Scientist: The surface this nanobody covers is a stretch of short helices and loops on an ASCH domain-containing protein from Bacteroidota, mixing aromatic, aliphatic and polar side chains.

The target sequence is MKTISIRQPWASLICHGIKDIENRTWSCPKKYLGQRVLIHSSGKPLNYDNFYDSILTNEQLLALPENKEWKDFNFCTGSIIGSVKIVDCVQNHSSIWAEKGVYNWVLKDAILFDKPISNVKGKLSFWDYPYCGIEER

The starting nanobody is QVQLVESGGGLVQPGGSLRLSCAASGSDFPIYLMGWYRQAPGEQRESVASMNINGRPSYADSVKGRFTISRDNAKNTVALQMNSLKPEDTAVYYCHALQIIRGRIKHYWGQGTQVTVSS

Predicted structure:
């Protein structure tokens, strides 16, 4: 199944359905529009005190759900944590998550897995992971 | 539990000024974001201004250059200086606080204070 690596906290915010944009310097290939992809979480472990203040705008902070604990966001790294459908690729999207000067991949139908698939090394761009509904095992 | 106490609303003529104030009490944990929302009759509540614990402000486009938010972290107070008031600024203004405790996000709201801008 096609997989994309995304740095935390953005990977978990996407899989929770909070962040509806993936910002990339390259356009999403047309063949992946309408496709569901796995989300691999990458990056350094989050310092909780730095997460909210250092990297979110006030508007993005206000979009975080009420009464969530740190564990409920599942900010693990090196893991496949869920999936999302890529439905469009535009520039200058009006979402509070959209960055100017890059491509905004529009995301829908986010799924957070109950258990992440741990110890997975990320790769660049779209890459293949042998996913066959592992949670059914 | 955080309690928010607002003051400073009232009736003012167009072009006038008001200063809203809000004090937070009832918690030993830092309040990460403090700010102001407003709601006019028949409209949705909208963000007006906010300031995070490090003093970074954010403003709605409709109030930029006219309103100034300030914050005192030692007293857990936030103020909104509203200048050059217009009839479209008429609304109930709500103090808002966001607290984060061990990753748990909590929102608190004041009771609201009426601001009326009328000739």
């Amino acid at each position: 199944m096609k997989t994309i690596s995304i740095r935390q906290p953005w990977a978990s915010l996407i899989c929770h359905g909070i962040k509806d944009i993936e910002n990339r310097t390259w356009s999403c290939p047309k063949k992946y529009l309408g496709q569901r992809v796995l989300i691999h979480s990458s990056g350094k472990p989050l310092n909780y005190d730095n997460f909210y203040d250092s990297i979110l705008t006030n508007e993005q902070l206000l979009a975080l759900p009420e009464n969530k604990e740190w564990k409920d966001f599942n900010f693990c790294t090196g893991s496949i944590i869920g999936s999302v459908k890529i439905v469009d690729c535009v520039q200058n999207h009006s979402s509070i998550w959209a960055e100017k000067g890059v491509y905004n991949w529009v995301l829908k139908d986010a799924i957070l897995f109950d258990k992440p698939i741990s110890n997975v090394k990320g790769k660049l761009s779209f890459w293949d992971y042998p996913y066959c509904g592992i949670e059914e095992r | 539990q955080v309690q928010l106490v607002e003051s400073g609303g009232g009736l003012v003529q167009p072009g006038g000024s008001l200063r809203l104030s809000c004090a937070a009490s009832g918690s030993d944990f830092p309040i990460y974001l403090m700010g102001w929302y407003r709601q006019a009759p028949g409209e949705q509540r909208e963000s007006v201004a906010s300031m995070n614990i490090n003093g970074r402000p954010s403003y709605a486009d409709s109030v930029k250059g006219r309103f100034t938010i300030s914050r005192d972290n030692a007293k857990n107070t936030v103020a909104l200086q509203m200048n050059s008031l217009k009839p479209e600024d008429t609304a109930v203004y709500y103090c808002h606080a966001l607290q984060i405790i061990r990753g748990r996000i909590k929102h608190y709201w004041g009771q609201g204070t009426q601001v009326t801008v009328s000739s």

Colleague: Every structure and outcome here is a computed prediction, plausible but unverified by measurement. Numbering runs sequentially along each chain, with no antibody scheme. Each variant mutates the parent sequence, meaning the best nanobody so far, and is compared with it. The starting design has no reliable docked position.

Scientist: Is G103R, in CDR3, beneficial, detrimental or neutral?

Colleague: Neutral, by prediction. Neither version docks convincingly, so there are no contacts to interpret. The parent stays.

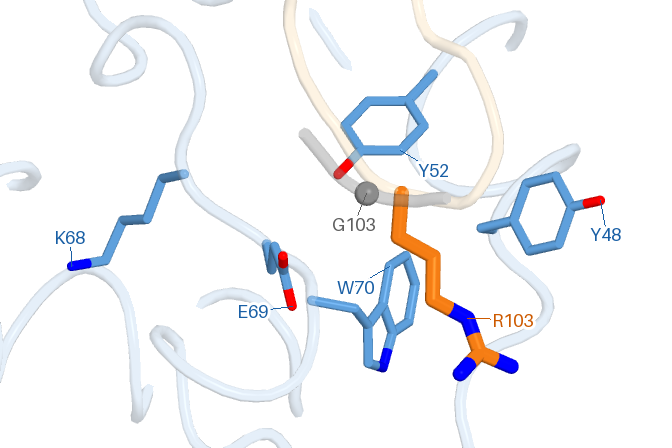
G103R near target Tyr48, Tyr52 and Trp70, with the old side chain gray, the new one orange and target residues blue. Dashes in these pictures mark polar contacts in a single prediction; some don't hold up in repeat predictions, and the text doesn't count them.

Scientist: Suppose I claim that L33F in CDR1 with N52L in CDR2 binds better. Do you agree?

Colleague: I disagree; predicted binding is worse, and both are dropped. The placement remains uncertain, so contacts offer no explanation, and neither mutation can be blamed individually.

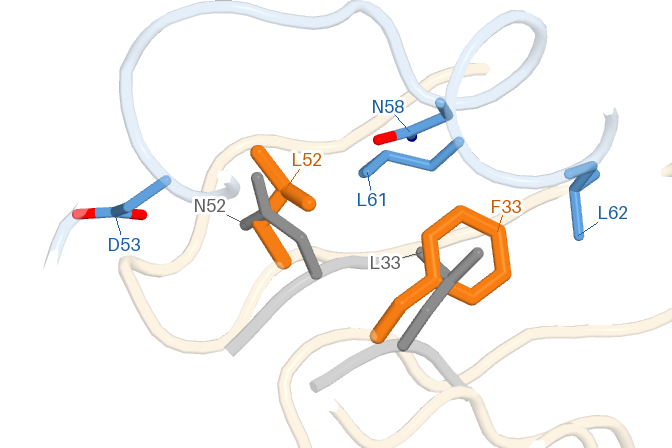
L33F and N52L with target Asp53, Asn58, Leu61 and Leu62.

Scientist: Does R104V, in CDR3, raise, lower or preserve binding?

Colleague: It is predicted to preserve it. With the nanobody still unplaced, this says little about what the position needs. Arginine stays.

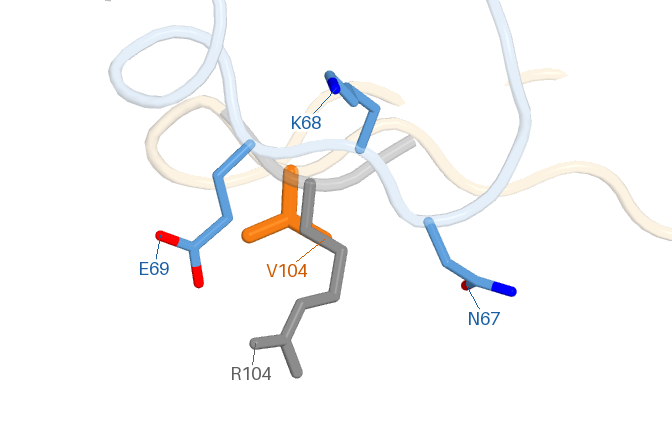
R104V with target Asn67, Lys68 and Glu69.

Scientist: Is binding gained or reduced with S50N, in CDR2?

Colleague: Gained, in the model, and this becomes the parent. Where the serine version has no settled position, the asparagine packs against target Asn58 and hydrogen-bonds to it. An amide can both donate and accept hydrogen bonds, which plausibly suits that partner.

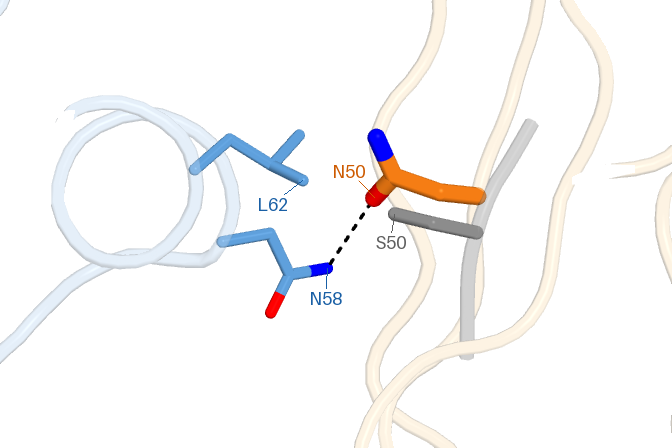
S50N with target Asn58 and Leu62.

Scientist: How would you label H107Y, in CDR3?

Colleague: Beneficial, as computed, so it carries forward. Histidine only rests against target Glu66. Tyrosine keeps that contact, bonds to Glu66 through its own backbone, and hydrogen-bonds to the backbone of target Leu62 and Leu64, probably thanks to its longer reach. Elsewhere, binder Tyr32 meets target Asp53, and binder Ser58 bonds to target Asn58 while binder Asn50 loses its bond there.

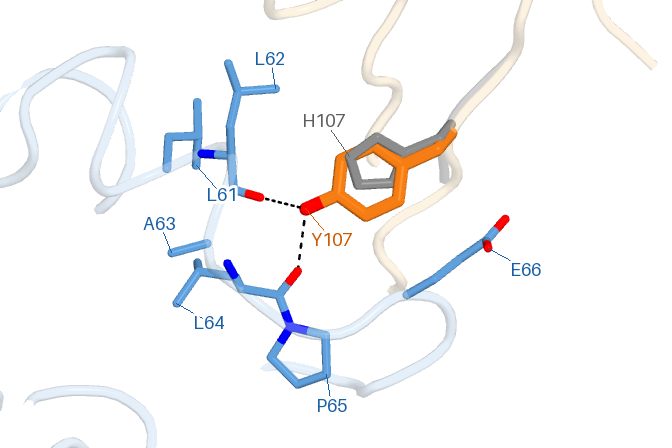
H107Y with the target stretch from Leu61 to Glu66.

Scientist: Would you agree that I105R, also in CDR3, makes a better binder?

Colleague: No, it is expected to bind worse. Isoleucine packs against target Tyr52, Leu64 and Glu66 and pairs backbone to backbone with Asn67. Arginine keeps only the Leu64 contact, bonding instead to the backbone of target Pro65 and Lys68. Binder Lys106 and Tyr107 also lose bonds, suggesting a disturbed loop. Isoleucine stays.

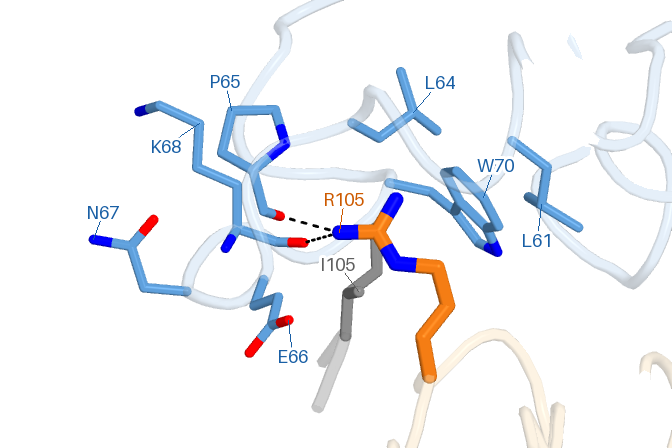
I105R with target Leu64, Pro65, Asn67 and Lys68.

Scientist: Consider N52R, in CDR2. What happens to binding?

Colleague: Predicted binding rises, giving a new parent. Asparagine only grazes target Asn58, whereas arginine hydrogen-bonds to it and to the backbone of target Asp53, Leu56 and Thr57. A long side chain tipped with several donors seems well matched to these carbonyls. Binder Gly103 also gains a backbone bond to target Tyr48, though binder Lys106 stops packing against target Asn67.

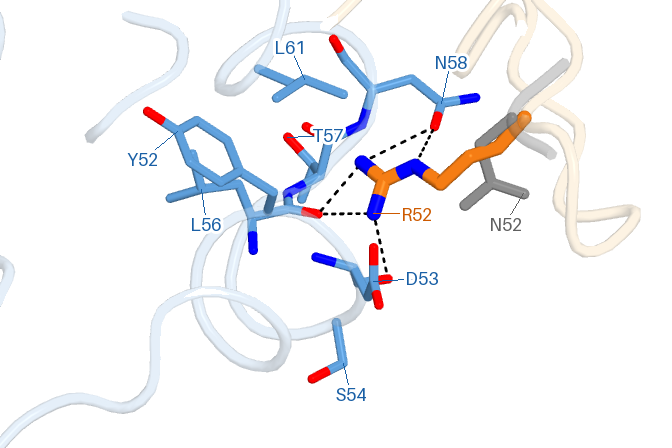
N52R with target Asp53, Leu56, Thr57 and Asn58.

Scientist: Any gain or loss from R102H, in CDR3?

Colleague: Neither is predicted. Both side chains just brush target Tyr48, so little seems to depend on them. Binder Arg52 picks up target Leu61, while binder Ser58 loses a bond to target Glu59. The parent is unchanged.

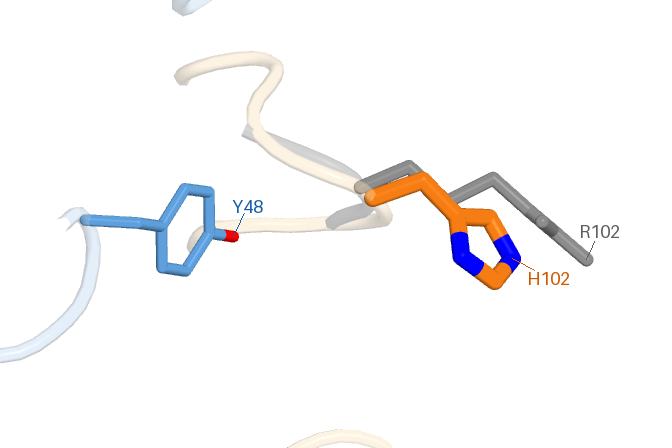
R102H with target Tyr48.

Scientist: Which label fits R52G?

Colleague: Detrimental, the model says, so arginine stays. Glycine gives up the bonds to target Asp53, Leu56, Thr57 and Asn58, and binder Gly103 loses its bond to target Tyr48. This supports the inference that the arginine side chain anchors CDR2.

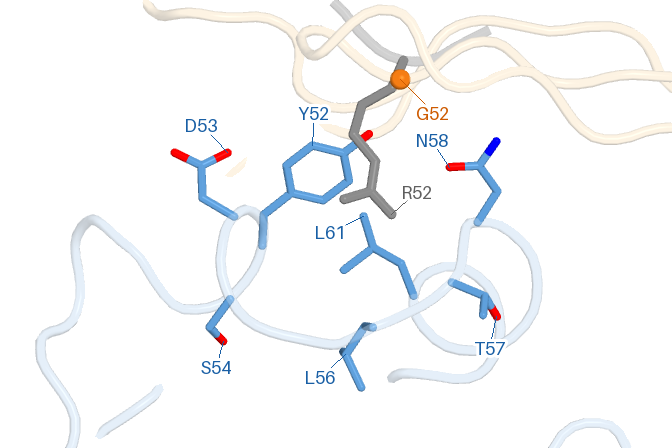
R52G with target Asp53, Leu56, Thr57 and Asn58.

Scientist: Say I claim that I105H beats the parent. Agree or disagree?

Colleague: Disagree; its computed binding is worse, and it is set aside. Histidine keeps isoleucine's contacts with target Tyr52, Leu64 and Asn67, and adds packing on Phe73 and bonds to Tyr52 and the Pro65 backbone. Those contacts don't explain the decline. Binder Tyr107 does lose its backbone bond to target Glu66, and burying a polar ring may carry a cost.

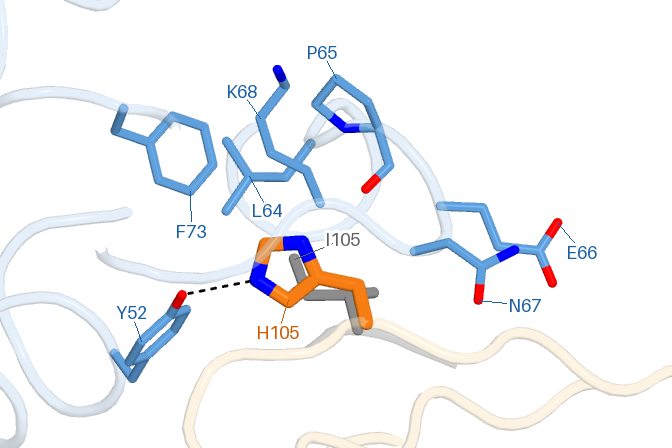
I105H with target Tyr52, Leu64, Pro65, Asn67 and Phe73.

Scientist: Does I105K raise binding, lower it or leave it alone?

Colleague: It lowers predicted binding sharply, so isoleucine remains. Lysine still touches target Leu64 but abandons Tyr52 and Asn67, bonding to the backbone of Leu61, Leu62 and Leu64. Binder Tyr107 loses its own bond to Leu64, perhaps through competition, and binder Leu98 and Lys106 lose contacts too. All three polar replacements cost Tyr107 a bond, so a compact hydrophobic residue probably keeps this loop in register.

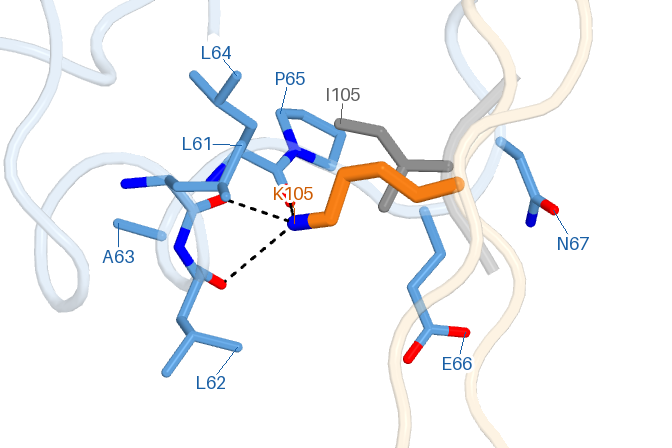
I105K with the target stretch from Leu61 to Asn67.

Scientist: Is binding gained or reduced with H96I and K106R together, both in CDR3?

Colleague: It is about unchanged in the prediction, and neither is kept. Position 96 skims target Leu62 either way, and arginine bonds to target Asn67 as lysine does. Elsewhere, binder Asn50 and Arg52 gain bonds while Ser58 and Leu98 lose contacts, which may cancel out.

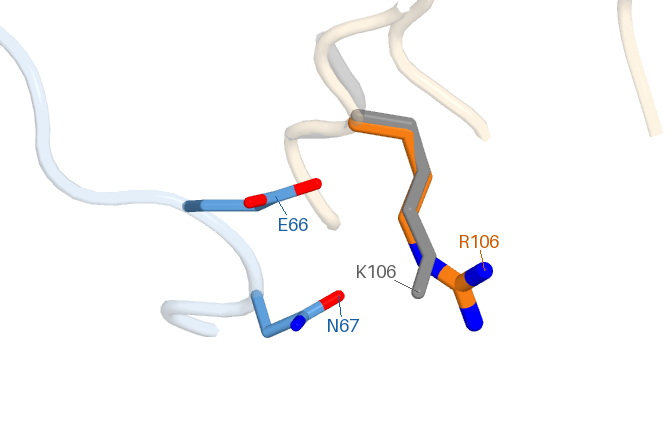
K106R with target Glu66 and Asn67.

Scientist: Beneficial, detrimental or neutral for Y107R?

Colleague: Predicted to be detrimental, so tyrosine stays. Arginine retains the contacts with target Glu66 and the bond to the Leu62 backbone, but loses packing on Leu62 and the bond to Leu64. Binder Leu98 and Gly103 also lose contacts. Tyrosine apparently offers a combination of ring and reach that neither histidine nor arginine matches.

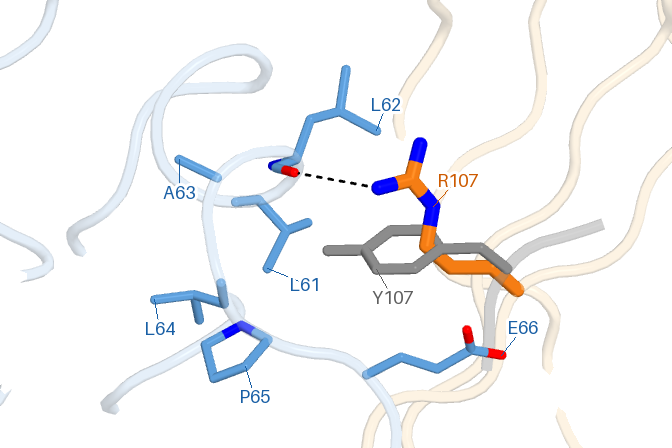
Y107R with target Leu62, Leu64 and Glu66.

Scientist: Do you agree that R102D with G103R is a better binder?

Colleague: I agree, as a prediction, and both join the parent. Position 102 goes from brushing target Tyr48 to having no lasting contact. At 103, arginine keeps glycine's backbone bond to target Tyr52, loses the one to Tyr48, and lies against Tyr48 and Trp70. Binder Leu98 slips off target Leu62. Aromatic rings suit arginine's flat, charged tip, but G103R alone is neutral in the undocked starting design, and nothing separates the two mutations in this parent.

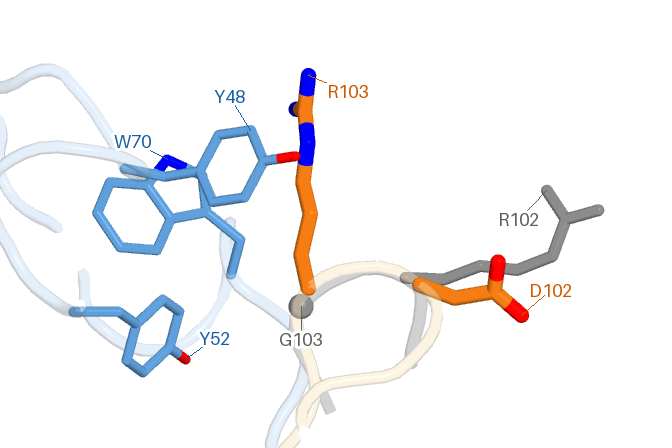
R102D and G103R with target Tyr48, Tyr52 and Trp70.

Scientist: What does R104H do to binding?

Colleague: The model has it falling, so arginine stays. Histidine still packs against target Asn67 and Glu69 but loses the salt bridge to Glu69. That charge pair likely matters once the nanobody is seated, which would explain why valine makes no difference in the undocked design.

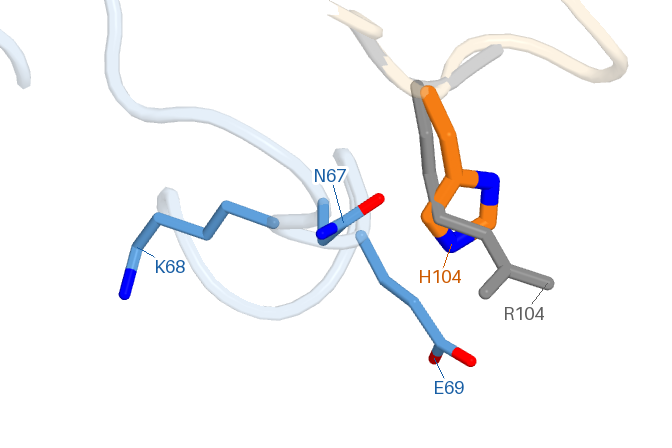
R104H with target Asn67, Lys68 and Glu69.

Scientist: Is there a gain or a loss with I53S and R56K, in CDR2?

Colleague: Neither is expected, and the parent stands. Position 53 has no persistent target contact with either residue. Position 56 bonds to target Asn58 through its backbone, which lysine supplies equally well.

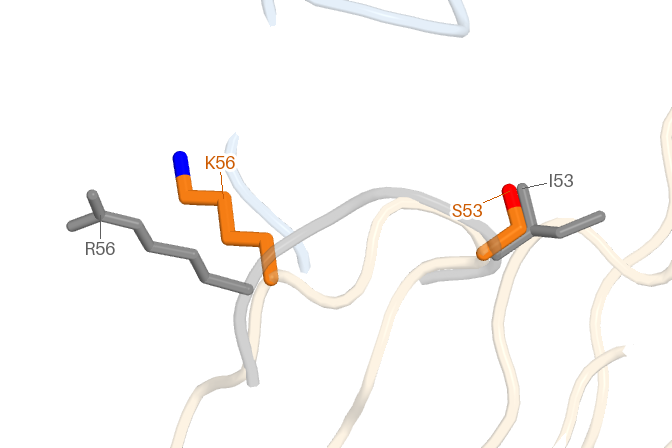
R56K and I53S, with no target residue close enough to be drawn.

Scientist: Which design is best overall?

Colleague: The one carrying S50N, N52R, R102D, G103R and H107Y. It is predicted to bind far better than the start, with a confidently modelled interface.

Its sequence is QVQLVESGGGLVQPGGSLRLSCAASGSDFPIYLMGWYRQAPGEQRESVANMRINGRPSYADSVKGRFTISRDNAKNTVALQMNSLKPEDTAVYYCHALQIIDRRIKYYWGQGTQVTVSS

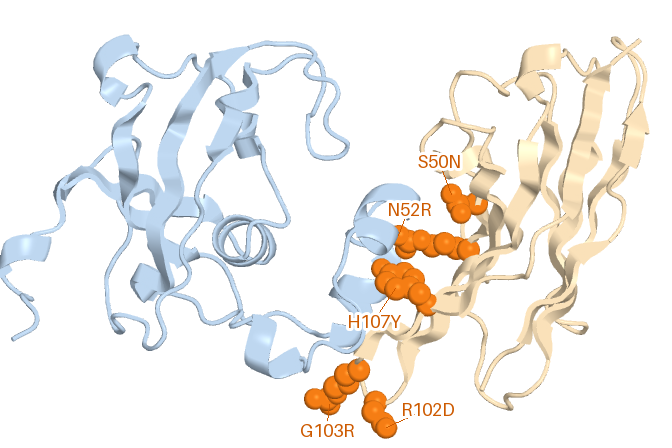
The whole final complex, with the target pale blue, the binder pale orange and side chains that differ from the start as orange spheres.

Scientist: So what does this target want from a binder?

Colleague: In CDR2, the predictions favor polar groups around target Asn58: binder Asn50, Ser58 and especially Arg52, a long donor that reaches the neighboring target backbone. In CDR3, they favor compact, hydrophobic Ile105 against target Tyr52 and Leu64, Tyr107 bonding to the backbone around target Leu62, and a positive Arg104 for target Glu69. Binder Arg103, accompanied by Asp102, covers target Tyr48 and Trp70. Binder Tyr32, Leu33, Leu98 and Ile100 add packing across target Tyr52, Leu61 and Leu62.

Binder positions 53, 56, 96, 102 and 106 appear tolerant of the substitutions tried. The predictions argue against stripping the side chain from 52, removing the charge at 104, replacing the tyrosine at 107 with arginine or histidine, and putting polar or charged residues at 105, even when they form new hydrogen bonds.